A surface that mixes oily side chains, exposed backbone and charges of both signs poses a problem for any binder: it must cover the nonpolar parts without cutting polar groups off from water and leaving them unpaired. The site on this DUF1064 domain-containing protein was such a surface, built from strands, loops and a short stretch of helix. The binder was a nanobody, and both chains are numbered sequentially here, without an antibody numbering scheme.

Target sequence: MDGYTFDSLSEARRYGELKIEELAGNISALKVHPRFCLDVNGVHVCDYEADFTYCRNGRFVVEDVKSTATVTRLYRVKKKLMLAVLGITIQEVYGT

Starting nanobody: EVQLVESGGGLVQAGGSLRLSCVASGITVRYAILAWYRQPPGNERDWVATIAGGKITYADSVKGRFTVSRDNAKNTLYLQMNSLEPEDTATYYCWDNQNRIWGQGTLVTVSS

This is the structural model for those sequences.
């Protein structure tokens, strides 16, 4: 889909929805699988890869498409680090 | 292509001030996660500060003396350095967290 490989059908469907929103002008700067360095006081701890990022109403959104099976312990740690280190709350979207 | 270009370095007396600039292209500074690092002569690169969304964090050694800001219209990140000490002598680098791109650096020398 547009040259991207998605990890799930739900993720692929969400991309389609977000692409429609982008074409309509409701979001901008849509990126697929952007990576974040989670560094604490300059010390590298790990990376987090989001499903999508985009801008909506002047706000930077970091989005992850989740199911019960994908909310792992590691994901929950990275979610806390995204908030504690970068001040970013991940927008979780549960797919069908 | 992402590029970061630092400027504003120079020679300054202890107690003085400088403002460094990091002009970005290929990214939008308003939404970027950016940091300042510095490398003292003969030493490893040290973290100085990070700006991510509405959150700015500083290394303990620079808190209260250094301030990060940005100008979204000029797509530029700033580092205001006050009360400079000889220990602040270093090459200062701007860094883009998401793309892992460094600038070329700008030299700050603080004389006693």
């Amino acid at each position: 889909m547009d040259g991207y490989t998605f990890d799930s059908l739900s993720e692929a469907r969400r991309y389609g929805e977000l692409k429609i929103e982008e074409l309509a002008g409701n979001i901008s700067a849509l990126k697929v699988h952007p990576r974040f360095c989670l560094d604490v006081n300059g010390v590298h701890v790990c990376d987090y890869e989001a499903d999508f990022t985009y801008c909506r109403n002047g706000r930077f959104v970091v989005e992850d498409v989740k199911s019960t099976a994908t909310v792992t312990r590691l994901y929950r740690v990275k979610k806390k680090l995204m908030l504690a280190v970068l001040g970013i709350t991940i927008q979780e979207v549960y797919g069908t | 292509e992402v590029q970061l270009v630092e400027s504003g370095g120079g020679l300054v007396q202890a107690g003085g001030s400088l403002r460094l600039s990091c002009v970005a292209s290929g990214i939008t500074v308003r939404y970027a996660i950016l940091a300042w690092y510095r490398q003292p002569p003969g030493n490893e690169r040290d973290w100085v500060a990070t700006i991510a969304g509405g959150k700015i964090t500083y290394a303990d050694s620079v808190k209260g003396r250094f301030t990060v800001s940005r100008d979204n219209a000029k797509n530029t990140l700033y580092l205001q350095m006050n009360s400079l000490e000889p220990e602040d002598t270093a090459t200062y680098y701007c860094w883009d967290n998401q793309n892992r791109i460094w600038g070329q650096g700008t030299l700050v020398t603080v004389s006693s």

Nothing was measured in the laboratory; all structures and effects on binding were computed.

In the starting model, the nanobody's CDR3 lay against the target strand carrying Arg35, Phe36 and Cys37, with its Arg100 forming a salt bridge to target Asp47. CDR2 met the helix end around target Leu86, CDR1 reached target Cys55 and Phe60, and framework Trp47 rested on target Asn41 and Gly42. Each candidate was made from the best design so far, the incumbent, and compared with it.

The first candidate combined A52L in CDR2 with N97P in CDR3. Ala52 had packed against target Leu86, while Asn97 had touched target Cys37 and hydrogen-bonded to its backbone. The pair was predicted to be strongly deleterious, and no reliable binding arrangement emerged. Leucine adds bulk, and proline constrains a loop and cannot donate a hydrogen bond, so either could have been responsible.

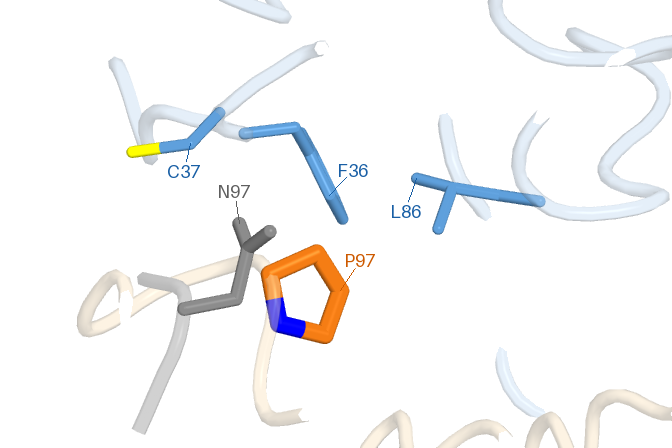
N97P near target Phe36, Cys37 and Leu86, with the old side chain in gray, the new one in orange and target residues in blue. In every panel, a dashed line is a polar contact in that particular model; the discussion ignores those that don't recur across predictions.

T28D altered a CDR1 threonine that had no consistent contact with the target. The replacement was predicted to be neutral. Aspartate found no partner either, and its charge probably stayed in the solvent.

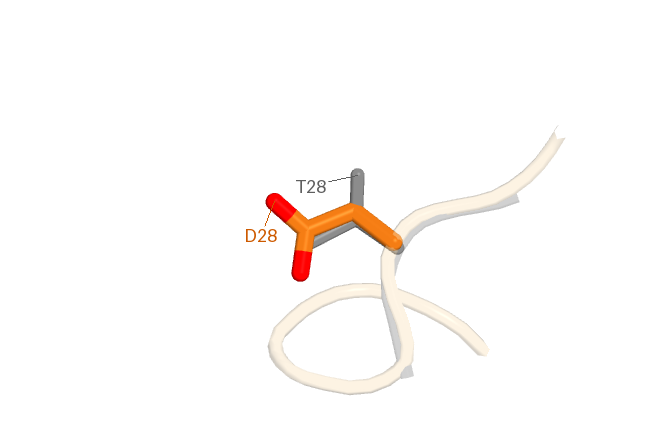
T28D, with no target residue near enough to be drawn.

W95V exchanged the CDR3 tryptophan that lay against target Cys37 for a small, branched side chain. Predicted affinity was much lower. The nanobody could no longer be placed with confidence, which suggested that the broad indole ring supplied packing or loop support that valine could not.

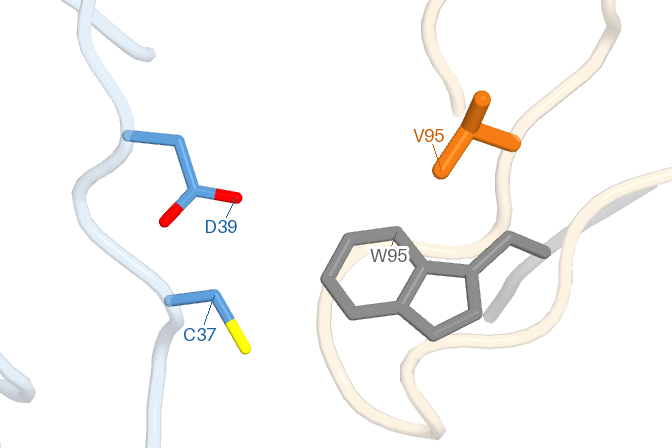
W95V with target Cys37 and Asp39.

K55A and Q98E came together. Lys55 in CDR2 had hydrogen-bonded to the backbone of target Ala84 and touched Gly87, and Gln98 in CDR3 had rested on target Phe36. This candidate ranked lower, and its position on the target was uncertain. Shortening the lysine or setting a negative charge beside an aromatic ring might each have been costly, but the two effects could not be separated.

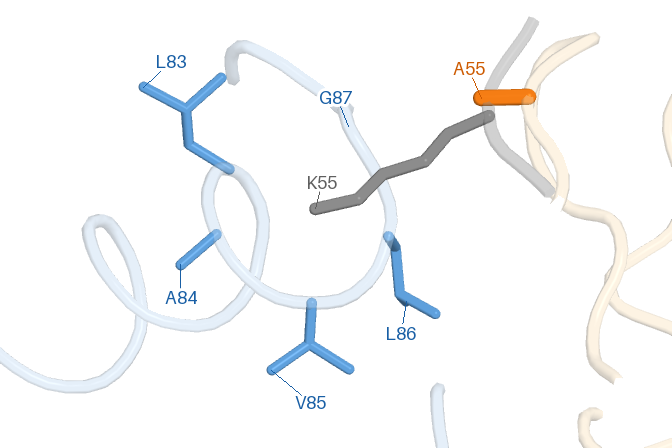
K55A, laid onto the earlier design's pose, with target Leu83 through Gly87.

G53V added a side chain at a CDR2 position that had made no stable target contact. It was predicted to be beneficial and became the incumbent. Val53 packed against target Phe60, and the gain plausibly came from covering nonpolar surface that glycine could not reach.

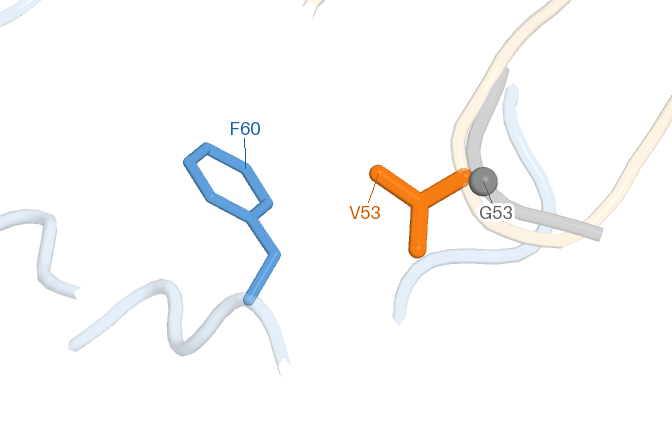
G53V with target Phe60.

N99D placed a negative charge in CDR3, where Asn99 had only grazed target Lys31. Predicted affinity was essentially unchanged, and the incumbent stayed. Asp99 remained just as marginal a contact, although Val53 now also touched target Ile88. Opposite charges that hardly meet, with water around them, probably offer little.

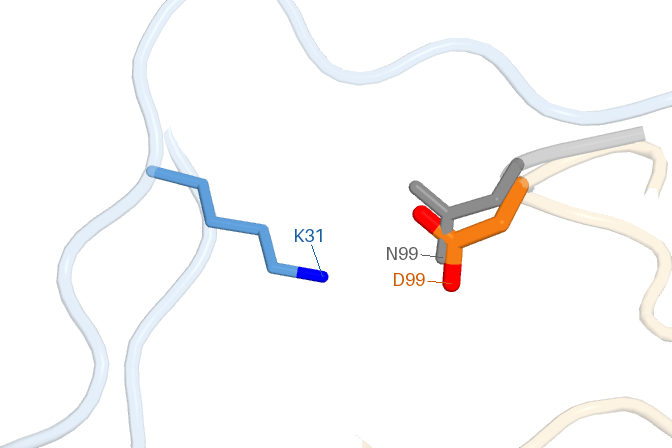
N99D with target Lys31.

A52T put a branched, hydroxyl-bearing residue where alanine had packed on target Leu86. This candidate was predicted to bind worse. Thr52 kept the packing and even added a hydrogen bond to the Leu86 backbone, so the contacts alone did not explain the loss. Its extra methyl group may have been awkward in a confined space.

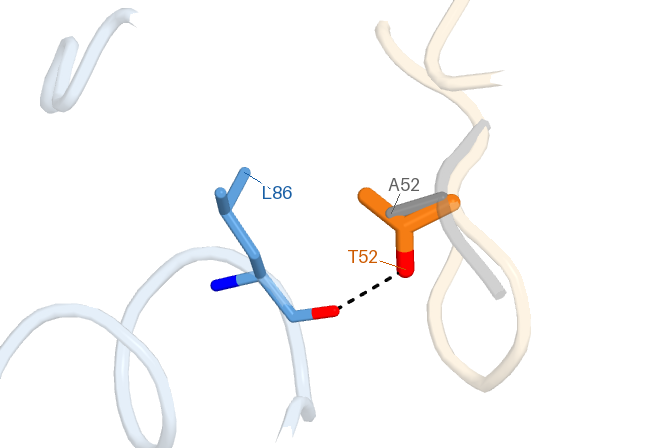
A52T with target Leu86.

N97F substituted an aromatic ring for the asparagine that bonded to the backbone of target Cys37. It underperformed badly in silico and yielded no dependable model of the complex. Phenylalanine is larger and has no polar side-chain atoms, so it probably could not reproduce the asparagine's fit against the strand.

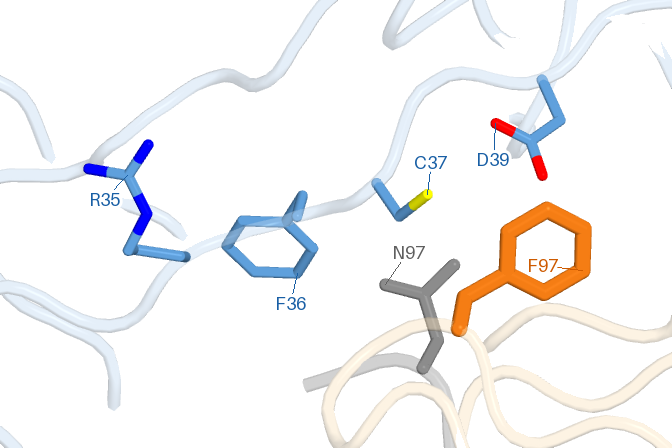
N97F with target Arg35, Phe36, Cys37 and Asp39.

W95F offered a smaller aromatic ring in place of the tryptophan on target Cys37. The candidate ranked far lower. Phe95 made no lasting contact with the target, suggesting that aromatic character was insufficient without the reach of the indole.

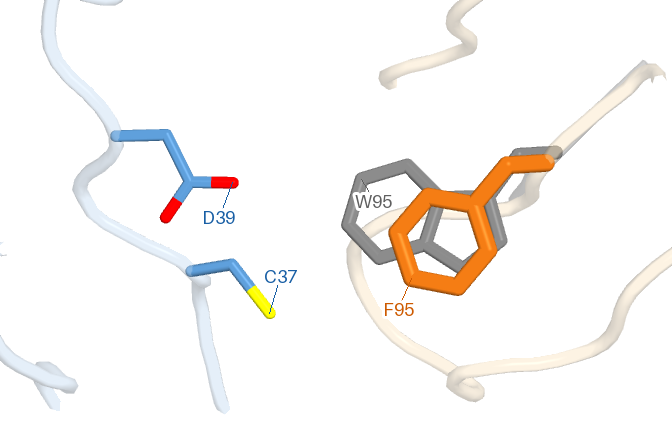
W95F with target Cys37 and Asp39.

K55P replaced the lysine that hydrogen-bonded to the backbone of target Ala84. The change was predicted to be neutral and was not kept. Pro55 gave up that bond but packed on target Leu86 and Gly87. Meanwhile, Val53 left target Phe60, touched Ile88 and formed a backbone-to-backbone hydrogen bond with Leu86. The loop appeared to have traded one set of interactions for another of similar worth.

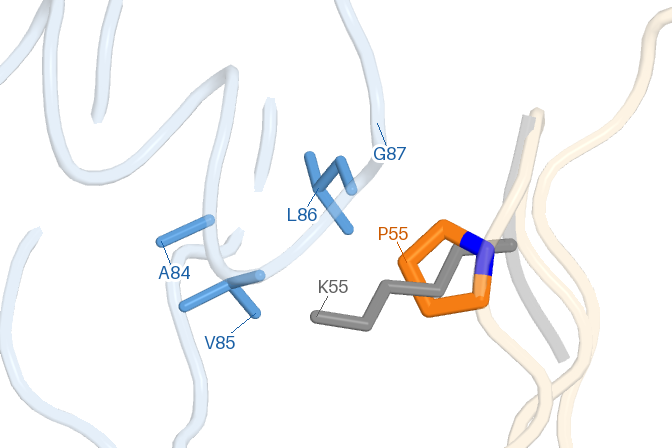
K55P with target Ala84 through Gly87.

N97Q lengthened the side chain next to target Cys37 by one methylene while retaining its amide. It was predicted to bind far worse, with no trustworthy placement on the target. Since the functional group was the same, the likely problem was geometry: a hydrogen bond to backbone needs the right distance and angle.

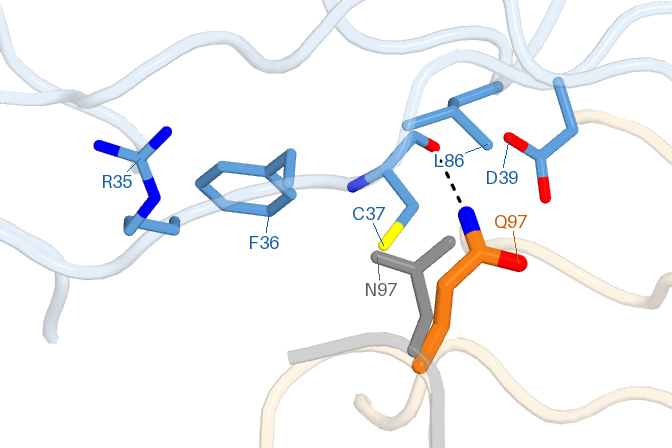
N97Q with target Arg35, Phe36, Cys37, Asp39 and Leu86.

Y31F and W95Y changed two aromatic residues at once. Tyr31 in CDR1 had covered target Cys55, Gly58 and Phe60, and Trp95 had packed on target Cys37. Predicted affinity was much lower. Phe31 held on to Cys55 and Phe60 but lost Gly58, while Tyr95 scarcely reached Cys37. The earlier results at position 95 made the loss of tryptophan the likelier cause, although Y31F was never tested alone.

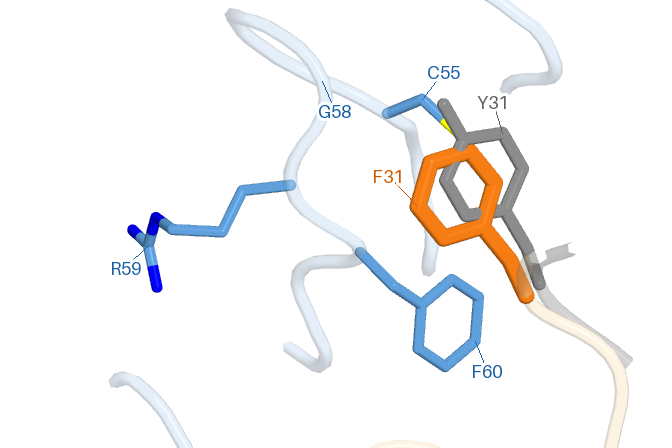
Y31F with target Cys55, Gly58, Arg59 and Phe60.

A52S added just a hydroxyl to the alanine beside target Leu86. This candidate outperformed the incumbent in silico and took its place, carrying G53V along. Ser52 packed on Leu86 and hydrogen-bonded to its backbone. Threonine had made the same contacts yet ranked lower, so the bond seemed to pay only when the side chain stayed small and unbranched.

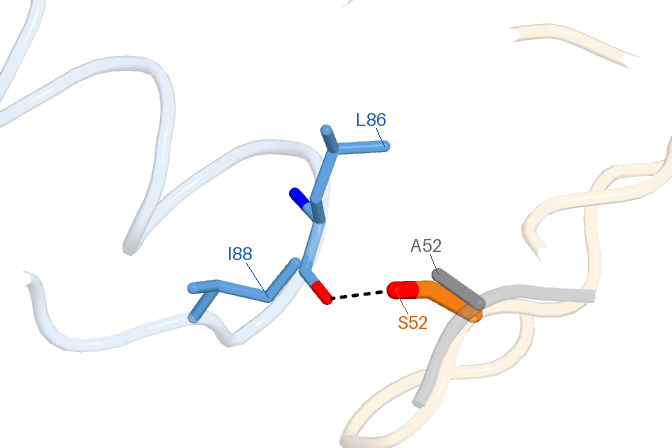
A52S with target Leu86 and Ile88.

I33T in CDR1 was paired with Q98V in CDR3. Ile33 had packed against target Phe36 and Leu86, and Gln98 against Phe36. Together the replacements were predicted to be beneficial, and both joined the incumbent. Thr33 only brushed its former partners, whereas Val98 packed on target Pro34 as well as Phe36. Elsewhere, Val53 gained contact with target Ile88, Lys55 with Leu86, and Arg100 hydrogen-bonded to the backbone of target Arg35. Valine may have suited the nonpolar patch, and the smaller threonine may have let the loops settle closer, but neither could be credited alone.

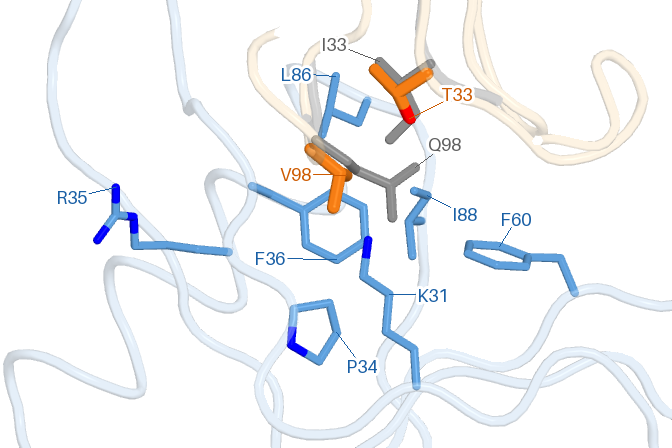
Q98V and I33T with target residues including Pro34, Phe36 and Leu86.

G54F introduced a large ring at a CDR2 glycine that had lightly touched target Leu86 and Gly87. The candidate ranked lower. Phe54 packed on target Gly87 and Ile88, but Val53 lost its own contact with Ile88. The ring may simply have displaced its neighbor, or the loop may have needed glycine's flexibility.

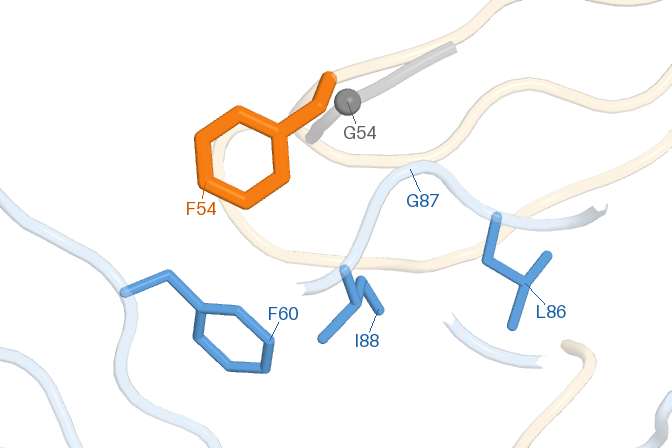
G54F with target Phe60, Leu86, Gly87 and Ile88.

K55Y returned to the lysine, which now packed on target Leu86 as well as bonding to the Ala84 backbone. The replacement was predicted to be deleterious. Tyr55 lay against target Ala84, Leu86 and Gly87 but made no hydrogen bond. Packing apparently did not repay that loss here, whereas proline's had been offset by adjustments elsewhere in the loop.

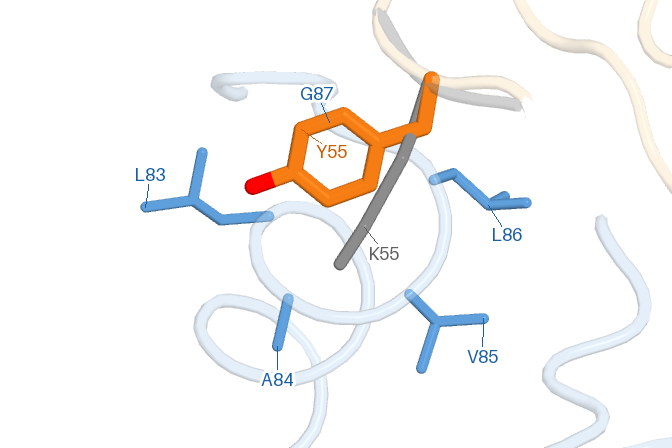
K55Y with target Leu83 through Gly87.

R30Y changed a CDR1 arginine that had only skimmed target Gly58. It ranked about level with the incumbent, which was retained. Tyr30 made no persistent target contact, consistent with a peripheral position that contributed little with either residue.

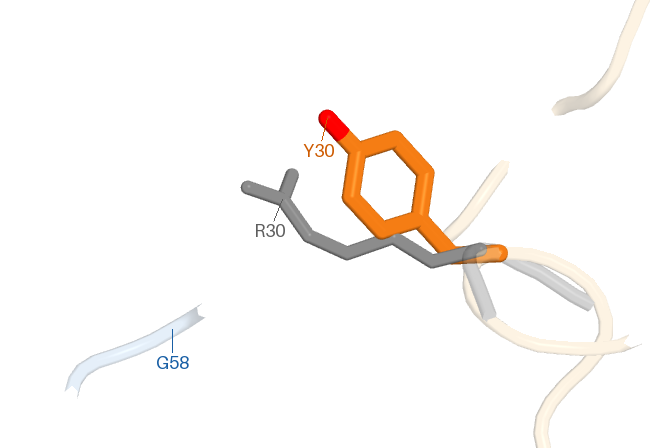
R30Y with target Gly58.

The best design overall therefore carried I33T, A52S, G53V and Q98V. It ranked far higher than the starting nanobody, and its interface was modelled with confidence.

Final nanobody: EVQLVESGGGLVQAGGSLRLSCVASGITVRYATLAWYRQPPGNERDWVATISVGKITYADSVKGRFTVSRDNAKNTLYLQMNSLEPEDTATYYCWDNVNRIWGQGTLVTVSS

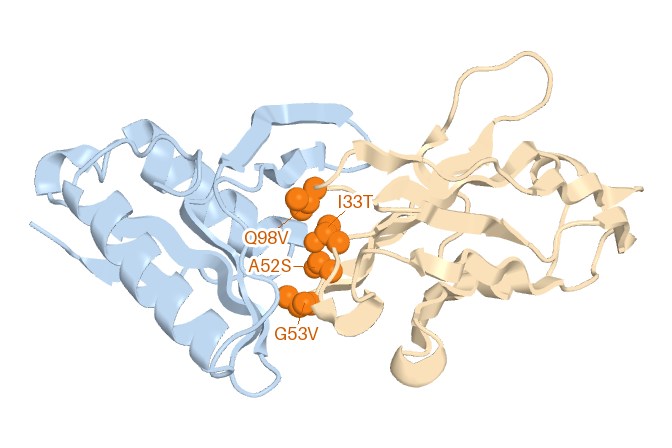
The final complex, with the target in pale blue, the nanobody in pale orange and the side chains that differ from the start as orange spheres.

Taken together, the predictions favored a precise fit around target Cys37, with the nanobody's Trp95 packed against it and Asn97 bonded to its backbone. Every candidate that altered either residue ranked far lower, even when the replacement was conservative. Nearby, Arg100 paired with target Asp47 and bonded to the Arg35 backbone, while framework Trp47 covered target Asn41 and Gly42, though neither residue's importance was tested.

At the helix end, the predictions favored a small hydroxyl at nanobody position 52 for the backbone of target Leu86, and glycine at 54. Lysine at 55 reached the Ala84 backbone, with proline a comparable alternative. Compact nonpolar side chains suited the oily patches: Val53 on target Phe60 and Ile88, and Val98, adopted together with Thr33, on target Pro34 and Phe36. Tyr31 remained over target Cys55, Gly58 and Phe60.

The replacements tried at nanobody positions 28, 30 and 99 brought no predicted gain, although Asn99 did hydrogen-bond to target Lys31 in the final model. The predictions argued against a smaller residue at 95, a larger one at 97, branching at 52 and aromatic bulk at 54 or 55, even where the new side chain appeared to touch more of the target.